How does a small protein hold on to a helical surface crowded with charge? This site on a fatty acid metabolism regulator protein from Planctomycetota mixes glutamates with arginines, a lysine and small hydrophobic patches. A binder has to pay for stripping water from those charges while fitting the nonpolar surface between them.

The target sequence: MNWQRARRPEQKAERISTILDAAAELLDDNEYDTISMRDVAKRAGLGKASLYHYFKTKEEVFLALYREELERWLETVTTGLGRLRKPTPTRVAEMLTSALQRHQRFCRLMVLFAAVLERNLSQAFLVEFKRSLLEPAEAFAGTIQSVTPHFSIEDAKDFAFQHHALVAGLWPIAHPSPQVESVLQALEFQGFRTEFAPLLTRSFINLLSPID

The starting binder, a 93-residue minibinder: MNKEEIEKVLELAKEIFEEFANRFKGYYARIIRTYYRAIARYVERVAGDKEISVEELKRLMYEALERSRGYDGEGDIYDIAKELVEEVKKRIS

Co-folded model of the target and the binder:
């Protein structure tokens, strides 16, 4: 191995890591639409021009963060499901829900993904980004199939899309605005309250269970 | 190559990728490890319990990297992952 060739990519990767950490911290504490490239640069300790050397748009930054969070989540899922000695729809659903609860930033990024993050991108960036998702997507579907014996690979792929869609849909409903939360405190509106994990788990059980 | 032989190659690959990654910190180390995990996941899934040739195993390792290309942006660390796979290939030939 030629370690001299590795040093320049490492320096670039460390700067990218600083930028992504800043973006993550900002997303944890702020609404996406209120975050600017200036905010990211300031939090990263960089000049705005320096940030633009690495990322052309805010969406590029947060898609890079999405890809990092996807990998962390996928590792949790593949490890957790791989430890199930006799998987059932309930045990698989509980593991999937647990993984999402441990990766709340990934949940937030899934909400933003197709509707917000895939705009303002060059075609070249979008092609490269989509290419980077091929193996992880296949890995997730394959892992689902491996613990769900009655699924074809197409059933597992459908479930993978449904999984992400449910997270993207349920996360905002379970985390309403302060104004909506205030209204939902009244007893008459308790039926509109929902908790992310229990509803998500029931939904996964239904999707993973054999059809009679 | 049977499943046990494939698993031994993946353990060798893990050692090679980890040795390289452990010399660094942060994002760089994470990306290197991620490329190894992509290889392991892909090879195990595609090969399953089938017997495959050494040449097919080598092809699958590169195919996994290609399907993850762009993970680190411009792909500089991707090129390093390809070099680490070359080291794995040398040791199984």
């Amino acid at each position: 191995m030629n370690w001299q060739r590795a040093r320049r990519p490492e320096q670039k990767a460390e700067r990218i890591s600083t930028i992504l950490d800043a973006a993550a911290e900002l997303l944890d504490d702020n609404e996406y639409d209120t975050i600017s490239m200036r905010d990211v640069a300031k939090r990263a300790g960089l000049g705005k021009a320096s940030l633009y050397h690495y990322f052309k748009t805010k969406e590029e930054v947060f898609l890079a963060l999405y890809r990092e969070e996807l990998e962390r989540w996928l590792e949790t899922v593949t490890t957790g499901l791989g430890r199930l000695r006799k998987p059932t729809p309930t045990r698989v659903a509980e593991m999937l829900t647990s993984a999402l609860q441990r990766h709340q930033r990934f949940c937030r990024l899934m909400v933003l993904f197709a509707a917000v993050l895939e705009r303002n991108l060059s075609q070249a960036f979008l092609v490269e980004f989509k290419r980077s998702l091929l193996e992880p997507a296949e890995a997730f579907a394959g892992t689902i199939q491996s613990v769900t014996p009655h699924f074809s690979i197409e059933d597992a792929k459908d479930f993978a899309f449904q999984h992400h869609a449910l997270v993207a849909g349920l996360w905002p409903i379970a985390h309403p605005s302060p104004q909506v939360e205030s209204v939902l405190q009244a007893l008459e509106f308790q039926g509109f309250r929902t908790e992310f994990a229990p509803l998500l788990t029931r939904s996964f059980i239904n999707l993973l269970s054999p059809i009679d | 190559m049977n499943k046990e032989e494939i698993e031994k190659v993946l353990e060798l690959a893990k050692e090679i990728f980890e040795e390289f990654a452990n010399r660094f910190k942060g994002y760089y180390a994470r990306i290197i490890r991620t490329y190894y995990r992509a290889i392991a996941r892909y090879v195990e899934r595609v090969a399953g319990d089938k017997e495959i040739s050494v040449e097919e195993l080598k092809r699958l390792m590169y195919e996994a990297l290609e399907r993850s290309r762009g993970y680190d942006g411009e792909g500089d660390i991707y090129d390093i992952a390809k070099e680490l796979v070359e080291e794995v290939k040398k040791r199984i030939s």

All structures and binding outcomes here are computed predictions, with nothing measured. Each variant is built on, and compared with, the best design so far, called the incumbent.

## Position 64

Does predicted binding go up, down or stay flat after Ala64 to Ile? Down, sharply. Ala64, in the binder's third helix, only grazes target Glu135, and with Ile the model finds no convincing complex. The position may lack room for a branched side chain.

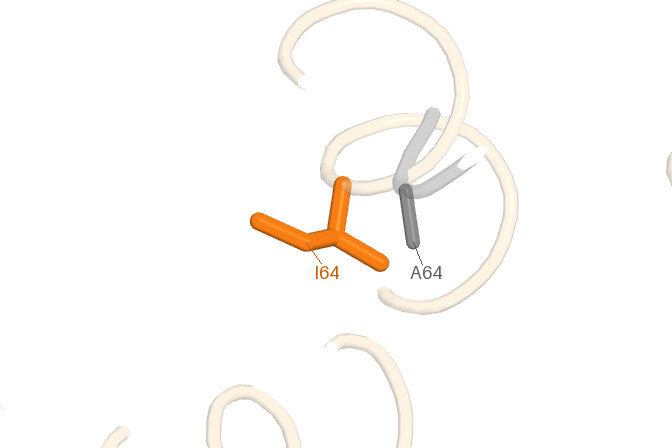
Ala64 to Ile, with no target residue near enough to draw; close-ups show old side chains in gray, new ones in orange and target residues in blue. In every panel, a dashed line is a polar contact in that particular model; the text counts only contacts that most of the models share.

## Position 69

Is the Arg69 to His variant a poorer binder than the incumbent? No, it is predicted to be better, and becomes the incumbent. This loop residue gives up a backbone hydrogen bond with target Ser132 and only brushes Glu128, Arg131 and Ser132. Elsewhere, binder Ser68 gains a backbone hydrogen bond to target Arg67, Phe24 reaches target Ala6, and Ile80 leaves target Pro9. The benefit may come from this resettling.

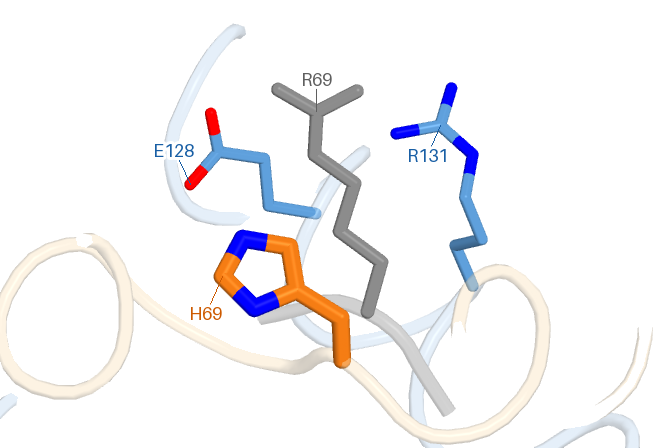
Arg69 to His, beside target Glu128 and Arg131.

## Position 45

Does Arg45 to Trp improve binding? No, predicted binding is far worse. From the binder's second helix, Arg45 forms salt bridges with target Glu135 and Glu138. Trp brings bulk without charge to this acidic patch, which plausibly explains why no reliable pose remains.

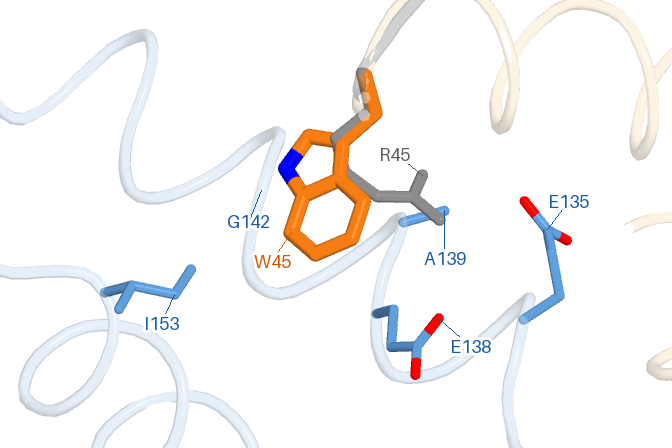
Arg45 to Trp, laid onto the earlier pose, near target Glu135, Glu138 and Ala139.

## Positions 41 and 80

Is Arg41 to Phe with Ile80 to Tyr a gain or a loss? Seemingly a large loss in predicted binding. Arg41, in the second helix, bridges target Glu71 and Glu135, while Ile80, in the fourth, rests against target Ala6. The variant has no dependable pose. Losing two salt bridges is a likely cause, though the changes cannot be separated.

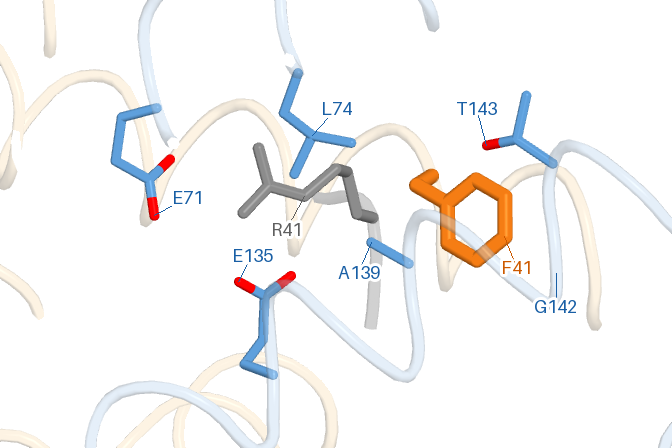
Arg41 to Phe, near target Glu71, Leu74 and Glu135.

## Positions 24 and 67

Are Phe24 to Asn and Arg67 to Asn likely to make the binder stickier? No, it is predicted to be far less sticky. The binder's loop residue Phe24 covers target Ala6, Arg7 and Glu10. Its third-helix Arg67 lies against target Leu134 and Glu135 and pairs with Glu138. Asn offers neither a ring nor a long charged arm, and the docking becomes uncertain.

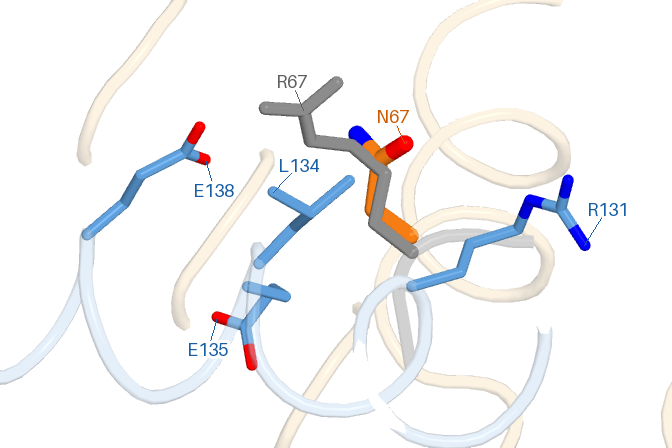
Arg67 to Asn, laid onto the earlier pose, near target Leu134, Glu135 and Glu138.

## Positions 28 and 83

Do Tyr28 to Lys and Glu83 to Phe tighten the binder's grip? No, the modelled grip is much weaker. Tyr28, in the second helix, hydrogen-bonds to the backbone of target Ala6 and sits against Pro9, Glu10 and Ala13. Glu83, in the fourth, pairs with target Arg5. Either loss could explain why the variant has no trustworthy pose.

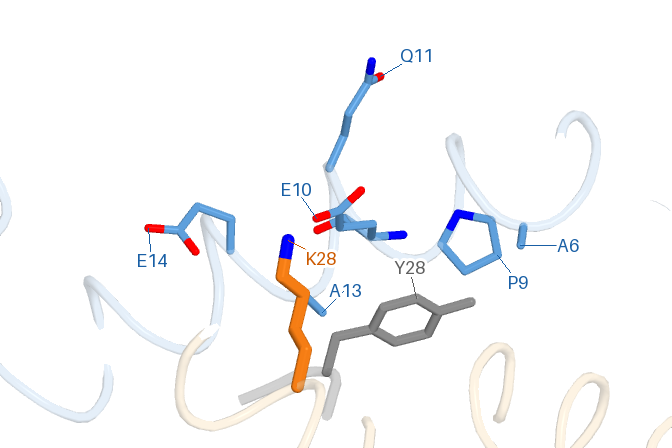
Tyr28 to Lys, laid onto the earlier pose, near target Ala6, Pro9, Glu10 and Ala13.

## Positions 23 and 72

Which way does binding move after Arg23 to Ala and Asp72 to Glu? Far down, by prediction. Arg23, in the first helix, leans on target Trp3, whereas Ala merely skims Arg7. Loop residue 72 stays acidic and near target Glu128, and binder Ser68 loses its hydrogen bond to target Arg67. These modest shifts do not clearly account for the drop.

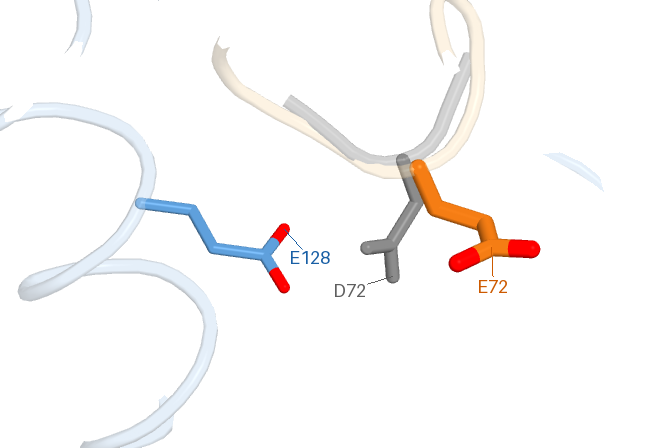
Asp72 to Glu, beside target Glu128.

## Positions 34 and 70

Do Thr34 to Tyr and Gly70 to Phe make a poorer binder? No, a better one in the model, and both are carried forward. In the second helix, Tyr34 keeps the contact with target Glu71, adds Glu68 and hydrogen-bonds to Arg72. In the loop, Gly70 hardly met the target, but Phe lies against its Arg67 and Glu71. Binder Tyr71 also reaches target Tyr54 and Phe55. The rings probably cover the nonpolar stems of charged side chains, though neither earns the credit alone.

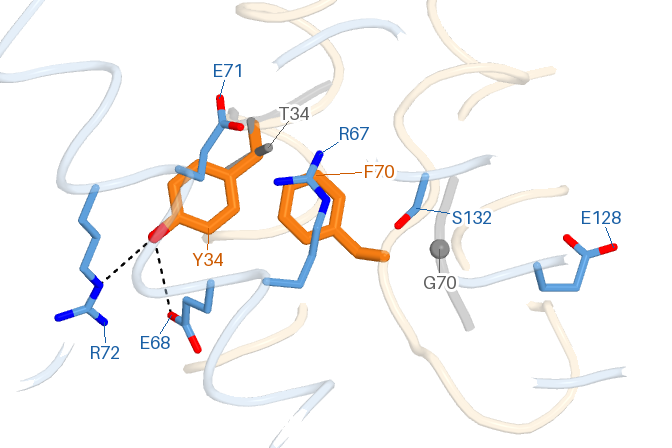
Thr34 to Tyr and Gly70 to Phe, among target Arg67, Glu68, Glu71 and Arg72.

## Position 41

Does Arg41 to Ala help? No, predicted binding falls steeply. Ala cannot replace the salt bridges to target Glu71 and Glu135 or the contact with Leu74, and no credible pose survives. This lone change shows that the arginine matters in its own right.

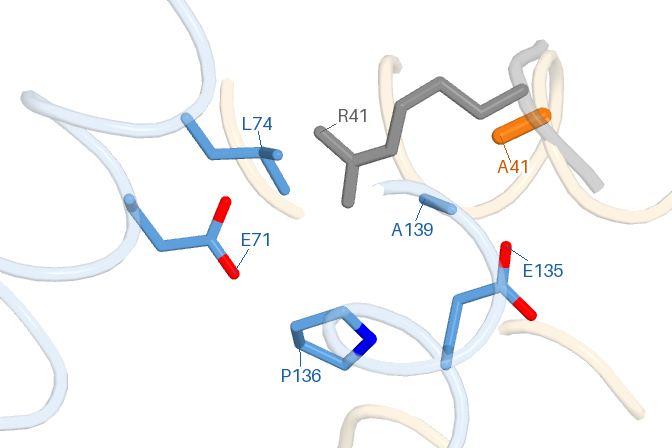
Arg41 to Ala, near target Glu71, Leu74 and Glu135.

## Positions 64 and 70

Is Ala64 to Ser with Phe70 to Trp a gain or a loss? Apparently a heavy loss in computed binding. Ser64 still just grazes target Glu135, and Trp70 meets target Arg67 and Glu71 as Phe did, so the contacts offer no explanation.

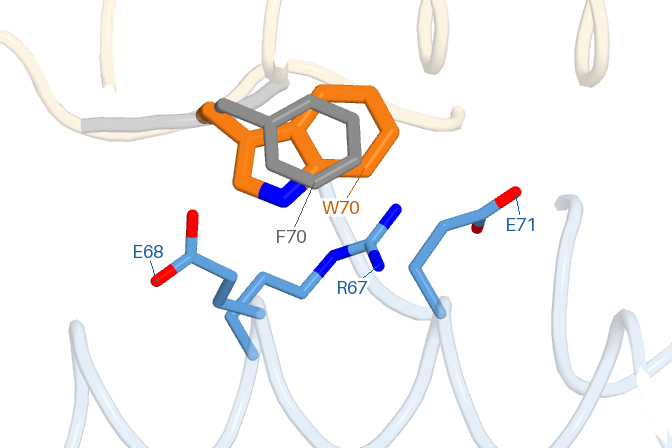
Phe70 to Trp, against target Arg67, Glu68 and Glu71.

## Positions 24 and 67 again

Is the binder likely to be stickier with Phe24 to Gln and Arg67 to Val? No, it is expected to be much less sticky. Gln removes the ring from target Ala6 and Glu10, and Val cannot form a salt bridge with target Glu138. As with the asparagines, the pose is unresolved and the blame cannot be divided.

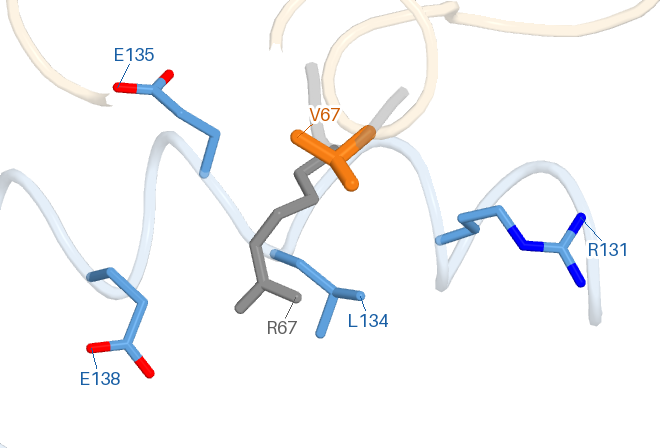
Arg67 to Val, near target Leu134, Glu135 and Glu138.

## Position 23

Does Arg23 to Gln make the binder stickier? No, it is predicted to be about equally sticky, so the incumbent stays. Gln trades contact with target Trp3 for a hydrogen bond to Arg7. A positive charge appears unnecessary here.

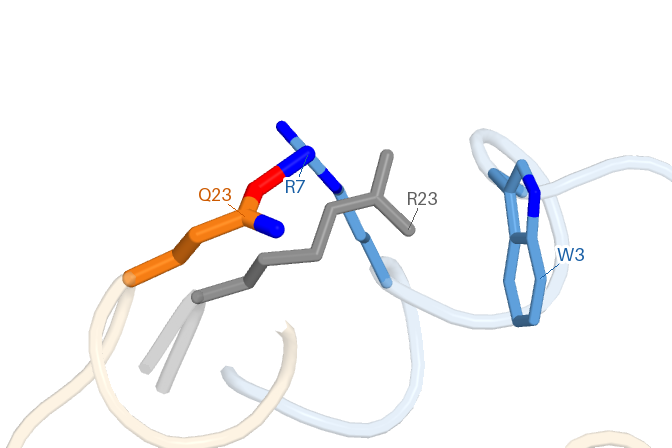
Arg23 to Gln, beside target Trp3 and Arg7.

## Positions 23 and 83

Is binding up, down or flat after Arg23 to Ala and Glu83 to Asp? Up, the model predicts, and both changes join the incumbent. Ala23 still touches target Trp3, and Asp83 still meets target Met1 and pairs with Arg5. Binder Phe20, Phe24 and Tyr28 gain contacts with target Met1, Trp3 and Ala6, respectively. Shorter side chains may let this end of the target settle closer. The earlier drop with Ala23 may therefore reflect Glu72, although the surrounding design also differed.

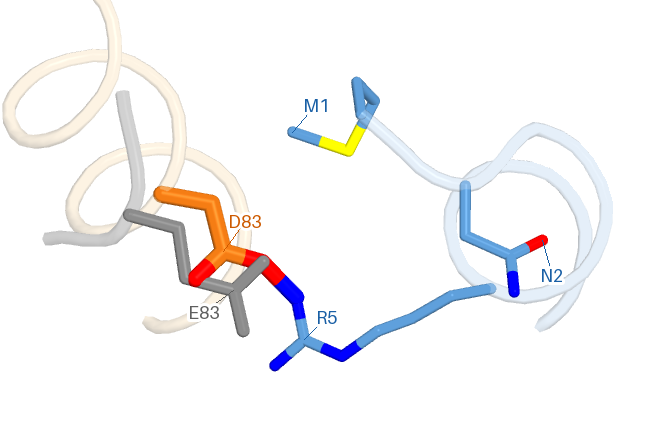
Glu83 to Asp, beside target Met1 and Arg5.

## Positions 26 and 77

Do Gly26 to Tyr and Ile77 to Val give a poorer binder? Yes, far poorer by prediction. Loop residue Gly26 brushes target Glu14, but Tyr finds no lasting partner. In the fourth helix, Val77 keeps a faint contact with target Ala13 and loses Pro9. Other contacts shift both ways, leaving the cause unclear, though the loop may need glycine's flexibility.

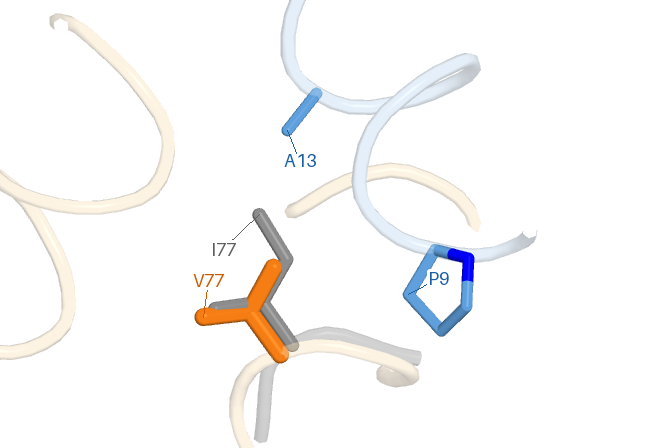
Ile77 to Val, near target Pro9 and Ala13.

## Positions 41 and 83

Do Arg41 to His and Asp83 to Glu improve binding? No, modelled binding is much worse. His41 touches target Ala139 but bridges neither Glu71 nor Glu135, and binder Tyr34 loses its hydrogen bond to target Arg72. Glu83 keeps the contacts Asp had. The short, mostly neutral His is the likelier culprit, in keeping with Phe and Ala here.

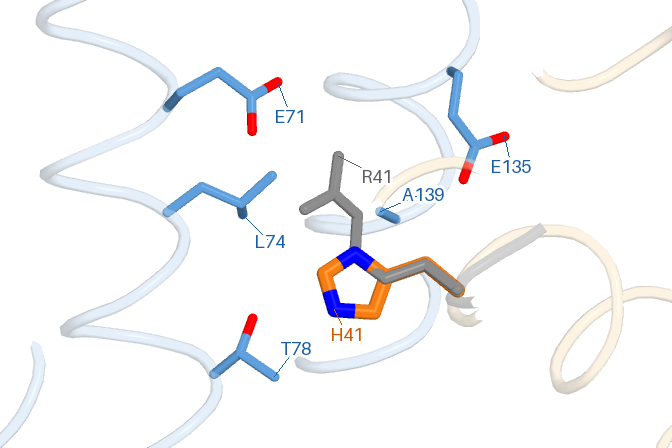
Arg41 to His, near target Glu71, Glu135 and Ala139.

## Position 70

Is Phe70 to Asp a gain or a loss? Seemingly a severe loss in predicted binding. Phe lay across target Arg67 and Glu71, and with Asp the model cannot place the binder reliably. Removing that cover and adding negative charge to an acidic neighborhood probably both hurt.

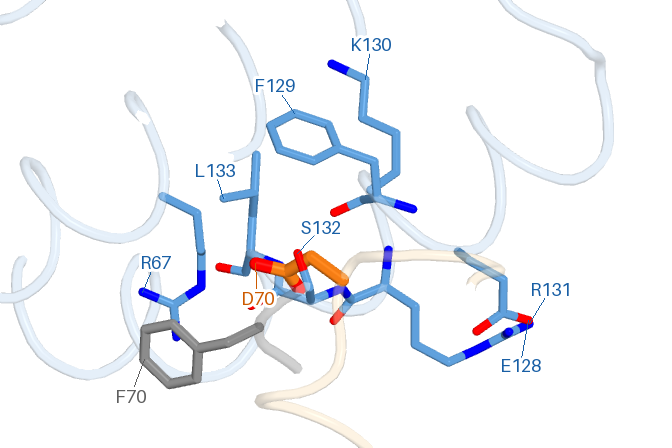
Phe70 to Asp, laid onto the earlier pose, near target Arg67, Glu128 and Ser132.

## Positions 23 and 83 again

Are Ala23 to Ser and Asp83 to Glu likely to add stickiness? No, the variant is predicted to be less sticky. Ser23 loses target Trp3, and Glu83 keeps its salt bridge to Arg5 but leaves Met1. Binder Phe24 and Tyr28 also shed contacts, suggesting that this end of the interface loosens.

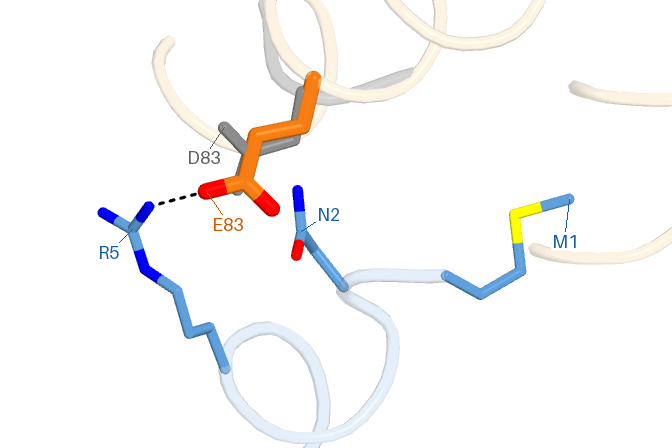
Asp83 to Glu, beside target Met1 and Arg5.

## What does this target want?

The best design carries Arg23 to Ala, Thr34 to Tyr, Arg69 to His, Gly70 to Phe and Glu83 to Asp. It is predicted to bind far better than the start, with a confidently modelled interface.

Its sequence: MNKEEIEKVLELAKEIFEEFANAFKGYYARIIRYYYRAIARYVERVAGDKEISVEELKRLMYEALERSHFYDGEGDIYDIAKDLVEEVKKRIS

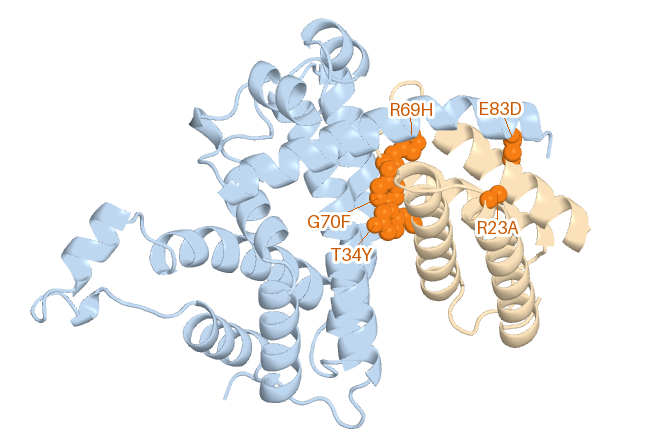
The final complex, with the target in pale blue, the binder in pale orange and the changed side chains as orange spheres.

The predictions favor long, positive side chains facing the target's Glu71, Glu135 and Glu138. Binder Arg41 and Arg45 have the clearest support, while binder Arg67 was changed only alongside Phe24.

They also favor aromatic cover: binder Tyr34 and Phe70 over the target's stretch from Arg67 to Arg72, and Phe24 and Tyr28 on its N-terminal helix. Near that helix, compact Ala23 and Asp83 do well as a pair, with the acid meeting target Arg5. His is preferred to Arg at binder position 69.

They argue against neutral replacements at binder positions 41 and 45, an acid at 70 and branched bulk at 64. Even conservative changes call for care, since several pairs that leave most contacts intact still lower predicted binding.